Target: terminase small subunit from *Petrolisthes cinctipes* (possibly one domain of it): MADDDKQMERRAANRGWVTRTSNALADLVAKPDVTTLELEDAIEEFDRRLAALDDTQSAVVMRIVEPDKLETDIEDADRFRRQVRCHRVQASQKLADLLTKTGPPAGPAAHSDNSATDSVMSNII
Starting binder, a minibinder of 67 residues: MRRRRRSPREEVLLGAIERIERRLEGAAREYGFSPARLRRWKEEASERPLAQQLIALEYILDRLEAA

The structures and outcomes described here are computed with a structure prediction model, not measured, and may not reflect real binding.

## Trial 1: positions 44 and 58

Two changes are made to the starting design: E to Y at position 44 and E to D at position 58. E44, on the binder's second helix, only grazes the target's I125. E58, on the third helix, makes similarly slight contact with the target's R81. Toward the target, the variant is predicted to be a far weaker binder, so the starting design remains the best design so far. The model does not settle on a position for the altered complex, so no new contacts can be read. The second change keeps the negative charge and shortens the side chain, and nothing here shows which change does the harm.

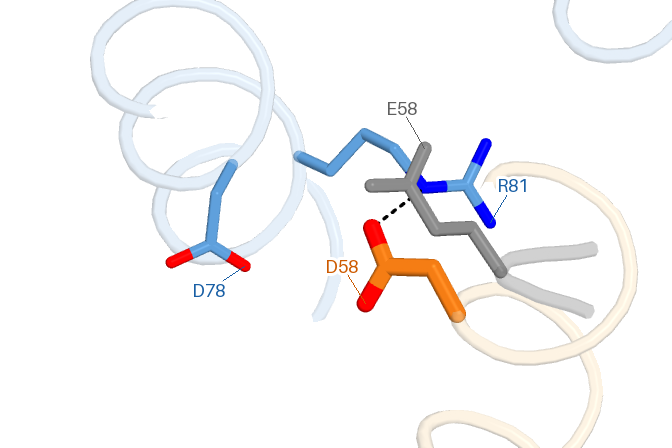
E to D at position 58, with the target's D78 and R81; the old side chain is gray, the new one orange and the target's residues blue. These views use one predicted model apiece and draw its polar contacts as dashes; the text follows the consensus of the predictions, so the two can differ.

## Trial 2: positions 33, 41 and 55

This trial combines F to R at position 33, W to M at position 41 and I to N at position 55. In the best design so far, all three side chains touch the target: F33 lies against T117, W41 against M121, and I55, on the third helix, against D54, Q57 and S58. Predicted binding goes down against the best design so far, which is kept. The variant's placement is uncertain, so its contacts are unknown. A plausible reason is that two of the changes put polar side chains where hydrophobic ones had been in contact, though the three effects cannot be separated.

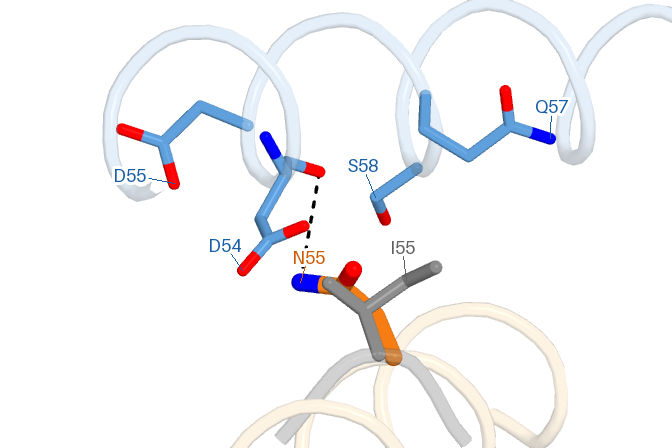
I to N at position 55, with the target's D54, D55, Q57 and S58.

## Trial 3: positions 9, 16, 37 and 63

Four changes come together: R to Y at position 9, A to V at position 16, R to K at position 37 and R to Y at position 63. R9, on the first helix, hydrogen-bonds through its side chain to the target's backbone at V61, M62 and I64, and lies against V65 and L70. A16 touches I74, and R37 forms a salt bridge with D118. R63 rests on V120 but sits near R88, a like charge. Against the target, the variant is predicted to perform far worse than the best design so far, which stands. Its pose is not resolved, and the contacts do not say which of the four changes matters.

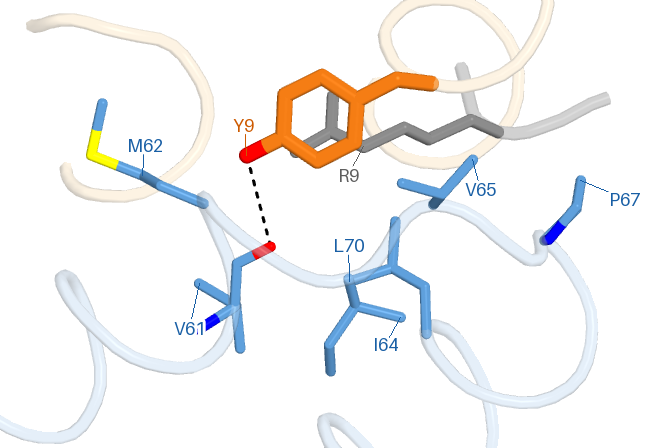
R to Y at position 9, with the target's V61, M62, I64, V65, P67 and L70.

## Trial 4: position 59

A single change is made: Y to S at position 59, on the third helix, where the tyrosine rests against the target's V120. On this change, predicted binding improves, and the serine variant becomes the best design so far. S59 makes only slight contact with D54 and R81. Elsewhere the binder loses R48's hydrogen bond to the backbone of I124, A56's contact with I124 and I60's contact with M121. The contacts therefore do not explain the predicted gain. Because the change was made alone, the gain does belong to it: tyrosine does not seem to be needed here.

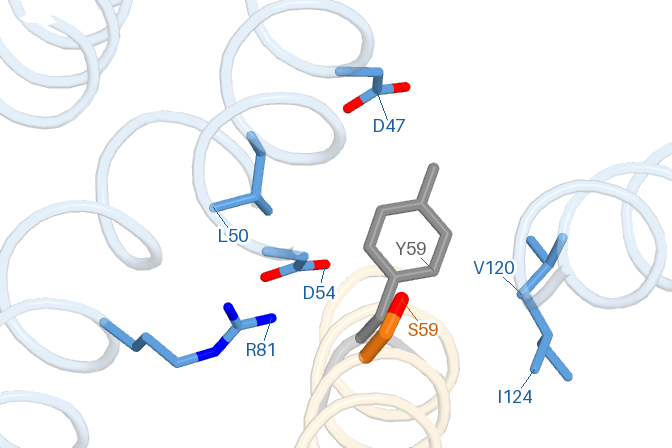
Y to S at position 59, with the target's D47, L50, D54, R81, V120 and I124.

## Trial 5: positions 9, 58 and 66

The changes are R to P at position 9, E to D at position 58 and A to T at position 66. R9 still has its hydrogen bonds to the target's backbone and its contacts with V65 and L70. E58 now lies against R81, with the like-charged D78 nearby, and A66 touches R88. The affinity predicted for this combination trails that of the best design so far, which is retained. P9 gives up the hydrogen bonds but touches V65, P67 and L70. D58 forms a salt bridge with R81, and T66 reaches R85 and V89, while E65 loses its packing against R85. These contacts look reasonable one by one and do not account for the loss.

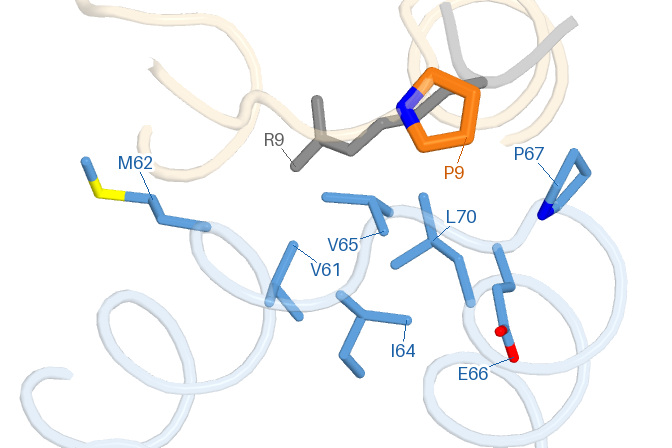
R to P at position 9, with the target's V61, M62, I64, V65, E66, P67 and L70.

## Trial 6: positions 9 and 65

R to P at position 9 returns, now with E to L at position 65. E65, near the end of the third helix, both touches the target's R85 and forms a salt bridge with it. Should the pair be adopted, the target is expected to be held more tightly, and this variant becomes the best design so far. P9 again lies against V65, P67 and L70. L65 keeps its contact with R85 without the salt bridge, and R19 gains a salt bridge with E71. Losing the charge at 65 may be tolerable because D62 still pairs with R85. The two changes share the credit.

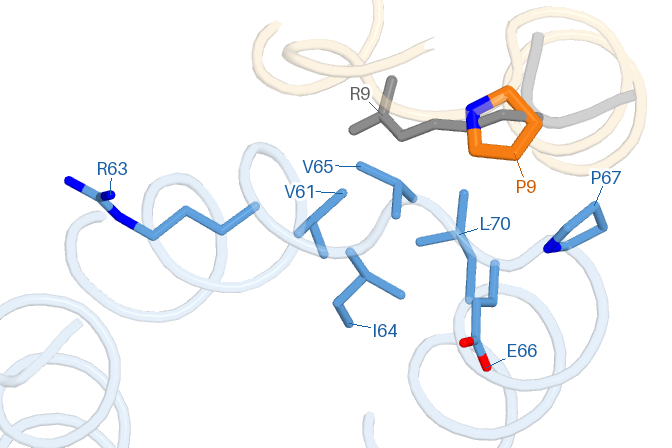
R to P at position 9, with the target's V61, R63, I64, V65, E66, P67 and L70.

## Trial 7: positions 20, 47 and 58

Here I to K at position 20 and E to R at position 47 join E to D at position 58. Neither I20, on the first helix, nor E47, on the second, has a steady contact with the target, while E58 touches R81. Toward the target, this is predicted to be a far stronger binder, and it becomes the best design so far. The binder shifts in its site. K20 forms a salt bridge with D78, S59 hydrogen-bonds to D54, and L61 meets R85, while P9 keeps V65 but loses P67 and L70. R47 still touches nothing, and D58 sits near the like-charged D78. The new pairing of lysine with aspartate is a likely contributor, though the trial does not isolate it.

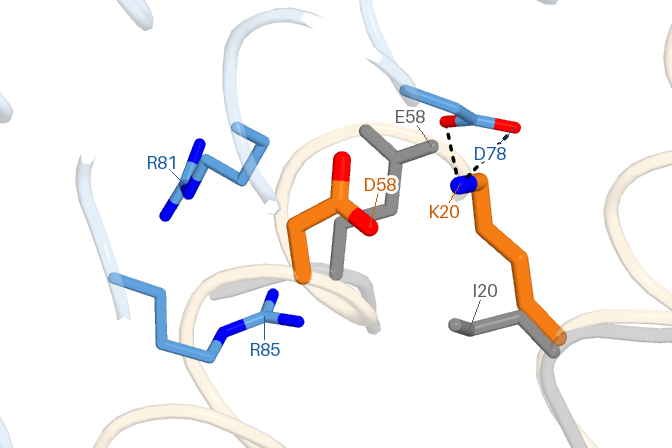
E to D at position 58 and I to K at position 20, with the target's D78, R81 and R85; the old binder is laid onto the new pose.

## Trial 8: positions 8 and 51

The changes are P to T at position 8 and A to M at position 51. P8, at the start of the first helix, lies against the target's P67, and A51, on the third helix, touches V61 and M62. Predicted binding drops sharply against the best design so far, which is kept. T8 hardly reaches P67. M51 keeps both of its partners and adds S58, yet P9 loses V65 and R19 loses its salt bridge with E71. More contact from a larger side chain evidently does not ensure a better prediction, perhaps because the extra bulk disturbs its surroundings.

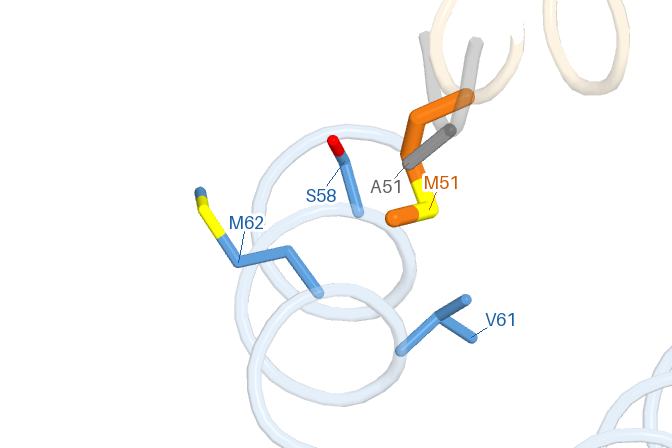
A to M at position 51, with the target's S58, V61 and M62.

## Trial 9: positions 12, 19 and 61

V to L at position 12, R to L at position 19 and L to F at position 61 are made together. V12 touches P67, L70 and E71, R19 forms a salt bridge with E71, and L61 lies against R85. Against the target, the variant is predicted to perform far worse than the best design so far, which stays in place. L12 and F61 keep the contacts of the residues they replace, but L19 has no steady contact. Leucine cannot pair with a glutamate's charge, so the lost salt bridge is a reasonable suspect. A16's contact with I74 and S59's hydrogen bond to D54 also disappear.

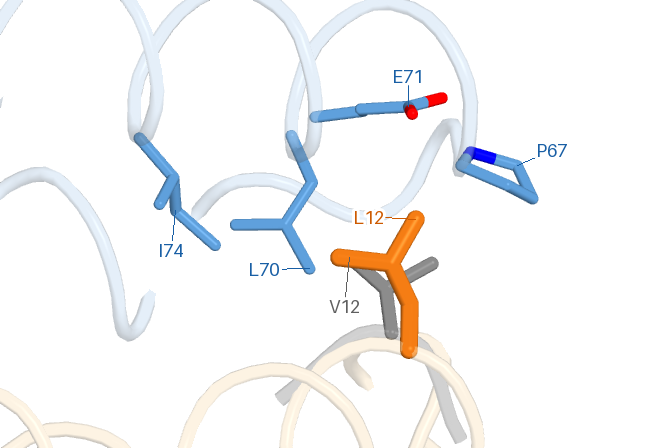
V to L at position 12, with the target's P67, L70, E71 and I74.

## Trial 10: positions 12, 31, 52 and 58

The four changes are V to M at position 12, Y to L at position 31, Q to H at position 52 and D to W at position 58. V12 makes the contacts just described, Y31 has none that is steady, Q52 skims S58, and D58 sits near D78. On these changes, predicted binding suffers badly, and the best design so far is unchanged. The model gives no dependable placement, so the new contacts are unknown. Tryptophan is far larger than aspartate and uncharged, which may contribute, but the trial cannot single it out.

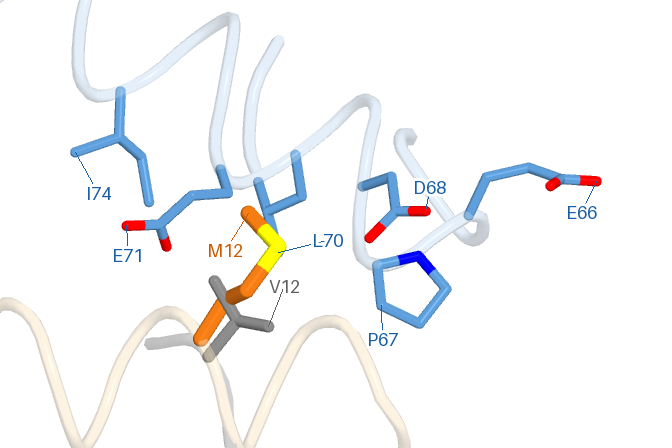
V to M at position 12, with the target's E66, P67, D68, L70, E71 and I74; the variant is laid onto the earlier design's pose.

## Trial 11: position 23

One change is made: R to E at position 23, on the first helix. In the best design so far, R23 has no steady contact with the target. The affinity predicted for the variant roughly equals that of the best design so far, which is not replaced. E23 does form a salt bridge with the target's R82, as opposite charges allow. K20, however, now lies near R82 as well, a like charge that may offset some of the benefit.

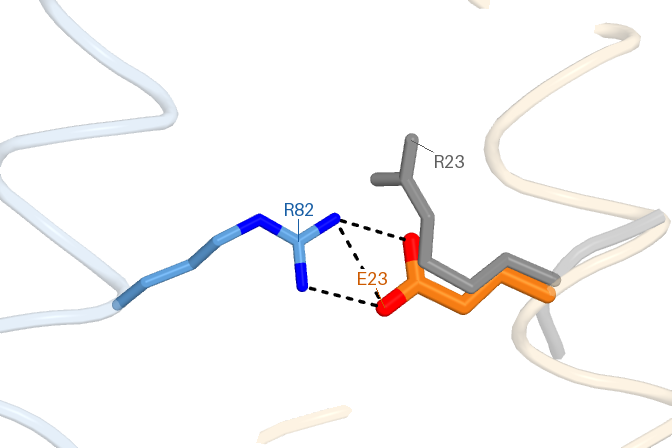
R to E at position 23, with the target's R82.

## Trial 12: positions 30, 31, 58 and 62

This trial makes E to D at position 30, Y to M at position 31, D to N at position 58 and D to A at position 62. Positions 30 and 31 have no steady contact. D58 sits near the like-charged D78, and D62 forms salt bridges with R81 and R85. Should the four be adopted, the target is expected to be held more weakly, so the best design so far remains. The binder takes a different pose, in which N58 touches I74 and hydrogen-bonds to its backbone. A62 only brushes D78 and R82. Alanine has no charge to offer the arginines, a likely part of the loss.

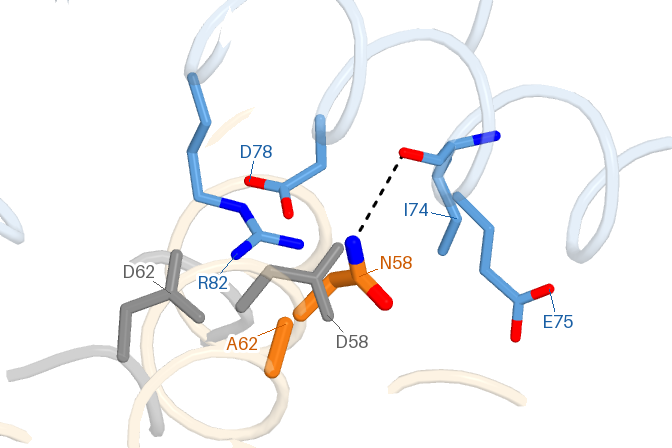
D to N at position 58 and D to A at position 62, with the target's I74, E75, D78 and R82; the old binder is laid onto the new pose.

## Trial 13: positions 23, 53, 59 and 66

R to E at position 23 is combined with Q to H at position 53, S to R at position 59 and A to T at position 66. R23 and Q53 have no steady contact, S59 hydrogen-bonds to D54, and A66 lightly touches R88 and S92. Toward the target, the variant is predicted to be the stronger binder, and it becomes the best design so far. The pose shifts. E23 pairs with R82, H53 still touches nothing, R59 forms a salt bridge with D54 and reaches I124, and T66 lies against R88 and V89. Since the change at 23 made no clear difference alone, the predicted gain probably depends on the others, with the charge pairing at 59 a plausible part.

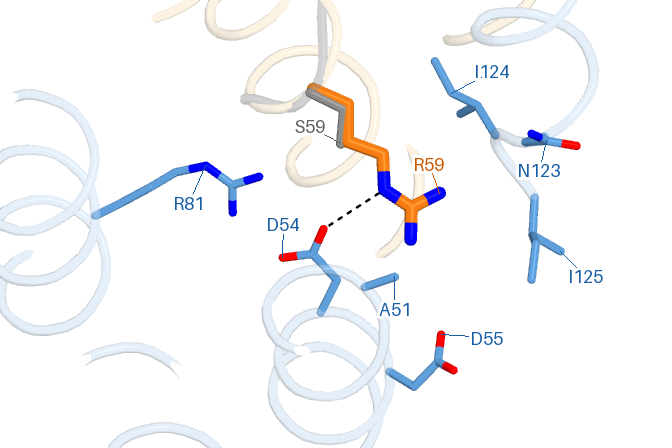
S to R at position 59, with the target's A51, D54, D55, R81, N123, I124 and I125; the old binder is laid onto the new pose.

## Trial 14: positions 45, 48 and 60

The changes are A to E at position 45, R to H at position 48 and I to M at position 60. A45 has no steady contact. R48, in the loop before the third helix, touches I125 and hydrogen-bonds to its backbone, and I60 lies against M121. Predicted binding falls far below that of the best design so far, which is retained. The variant's placement is unclear, and the contacts offer no explanation.

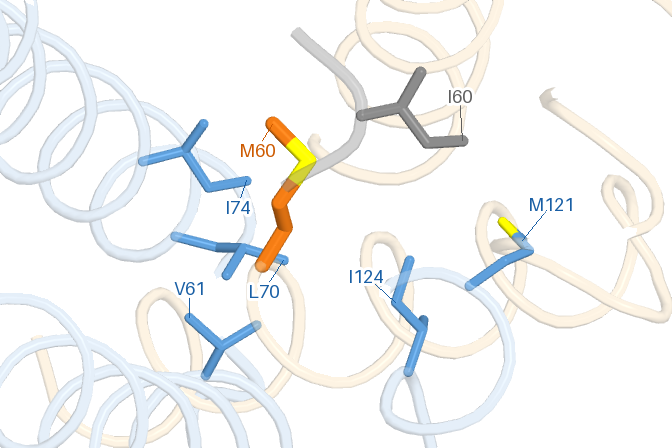
I to M at position 60, with the target's V61, L70, I74, M121 and I124; the variant is laid onto the earlier design's pose.

## Trial 15: positions 4, 5 and 48

R to E at position 4 and R to G at position 5 accompany R to L at position 48. The first two lie in the binder's leading loop, away from the target, while R48 has the contacts with I125 described above. Against the target, the variant is predicted to perform on par with the best design so far, which stays. L48 has no steady contact, but P8 gains M62, and P9 gains P67 and L70. Those additions may make up for what R48 gave.

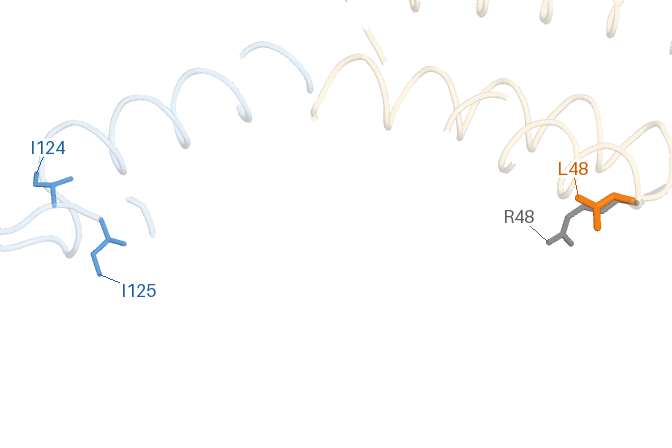
R to L at position 48, with the target's I124 and I125.

## Trial 16: position 42

K to M at position 42, on the second helix, is the only change, and K42 has no steady contact with the target. On this change, predicted binding is essentially unaffected, and the best design so far is kept. M42 touches nothing either, which fits the flat result.

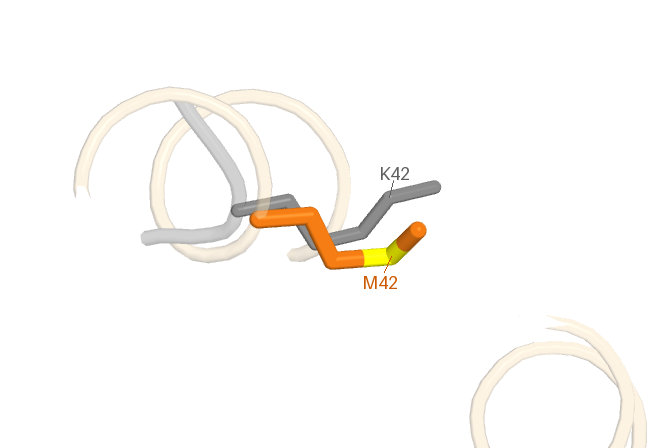
K to M at position 42, where no target residue is close enough to be drawn.

## Trial 17: positions 3 and 11

The changes are R to W at position 3, in the leading loop, and E to Q at position 11, on the first helix. Neither old residue has a steady contact with the target. The affinity predicted for the pair is about equal to that of the best design so far, which is not replaced. W3 and Q11 also make no steady contact, so there is little through which they could act directly.

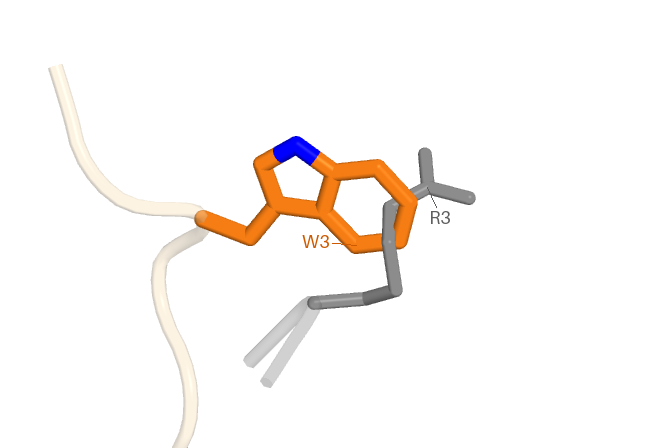
R to W at position 3, where no target residue is close enough to be drawn; the old binder is laid onto the new pose.

## What this target wants from a binder

The best design overall is the one from trial 13, predicted to bind far better than the starting design: MRRRRRSPPEEVLLGAIERKERELEGAAREYGFSPARLRRWKEEASRRPLAQHLIALDRILDRLLTA

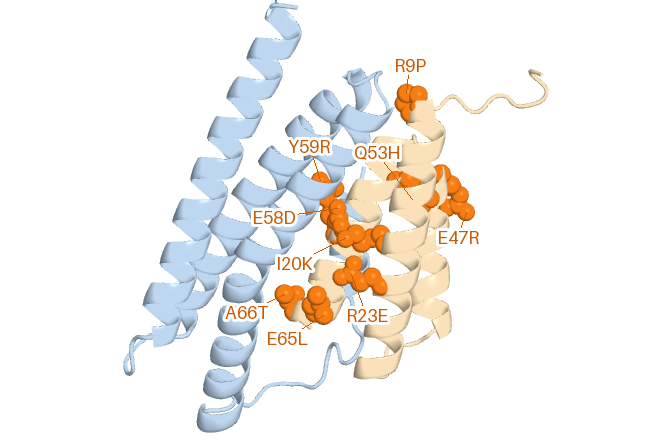
The whole final complex, with the target in pale blue, the binder in pale orange and the side chains that differ from the start as orange spheres.

The predictions favor a binder whose first and third helices combine snug hydrophobic contacts with well-placed charges. On the first helix, P8, P9, V12 and A16 meet the target's P67, V65, L70 and I74. Small or compact side chains serve here. Proline at 9 appears in one losing combination but also in the best designs, whereas leucine and methionine at 12 appear only in combinations predicted to fare far worse.

Charge should answer charge. The target's E71 and D78 suit the basic R19 and K20, its D54 suits R59, and its R81 and R85 suit the acidic D62. Losing the charge at 19 or 62 coincides with weaker predictions, though always alongside other changes. A salt bridge is no guarantee: E23 gains one with R82 and changes little by itself. Position 65 does well with leucine in place of glutamate.

On the third helix, the predictions favor keeping A51, I55 and I60, which touch V61, the D54 to S58 stretch and M121; every replacement tried there belongs to a losing group. Position 59 is predicted to be better as serine than as tyrosine, and arginine there belongs to the best design. Aspartate at 58 has mixed results, losing in two combinations and winning in one, so its value seems to depend on its surroundings, while asparagine and tryptophan appear only in losing groups. Threonine at 66 is similarly mixed.

Positions that do not touch the target, such as 3, 4, 5, 11 and 42, tolerate the changes tried and offer little to gain. What the predictions advise against is added bulk at snug positions, the loss of a charge that already has a partner, and the assumption that more contacts must bring a better predicted affinity.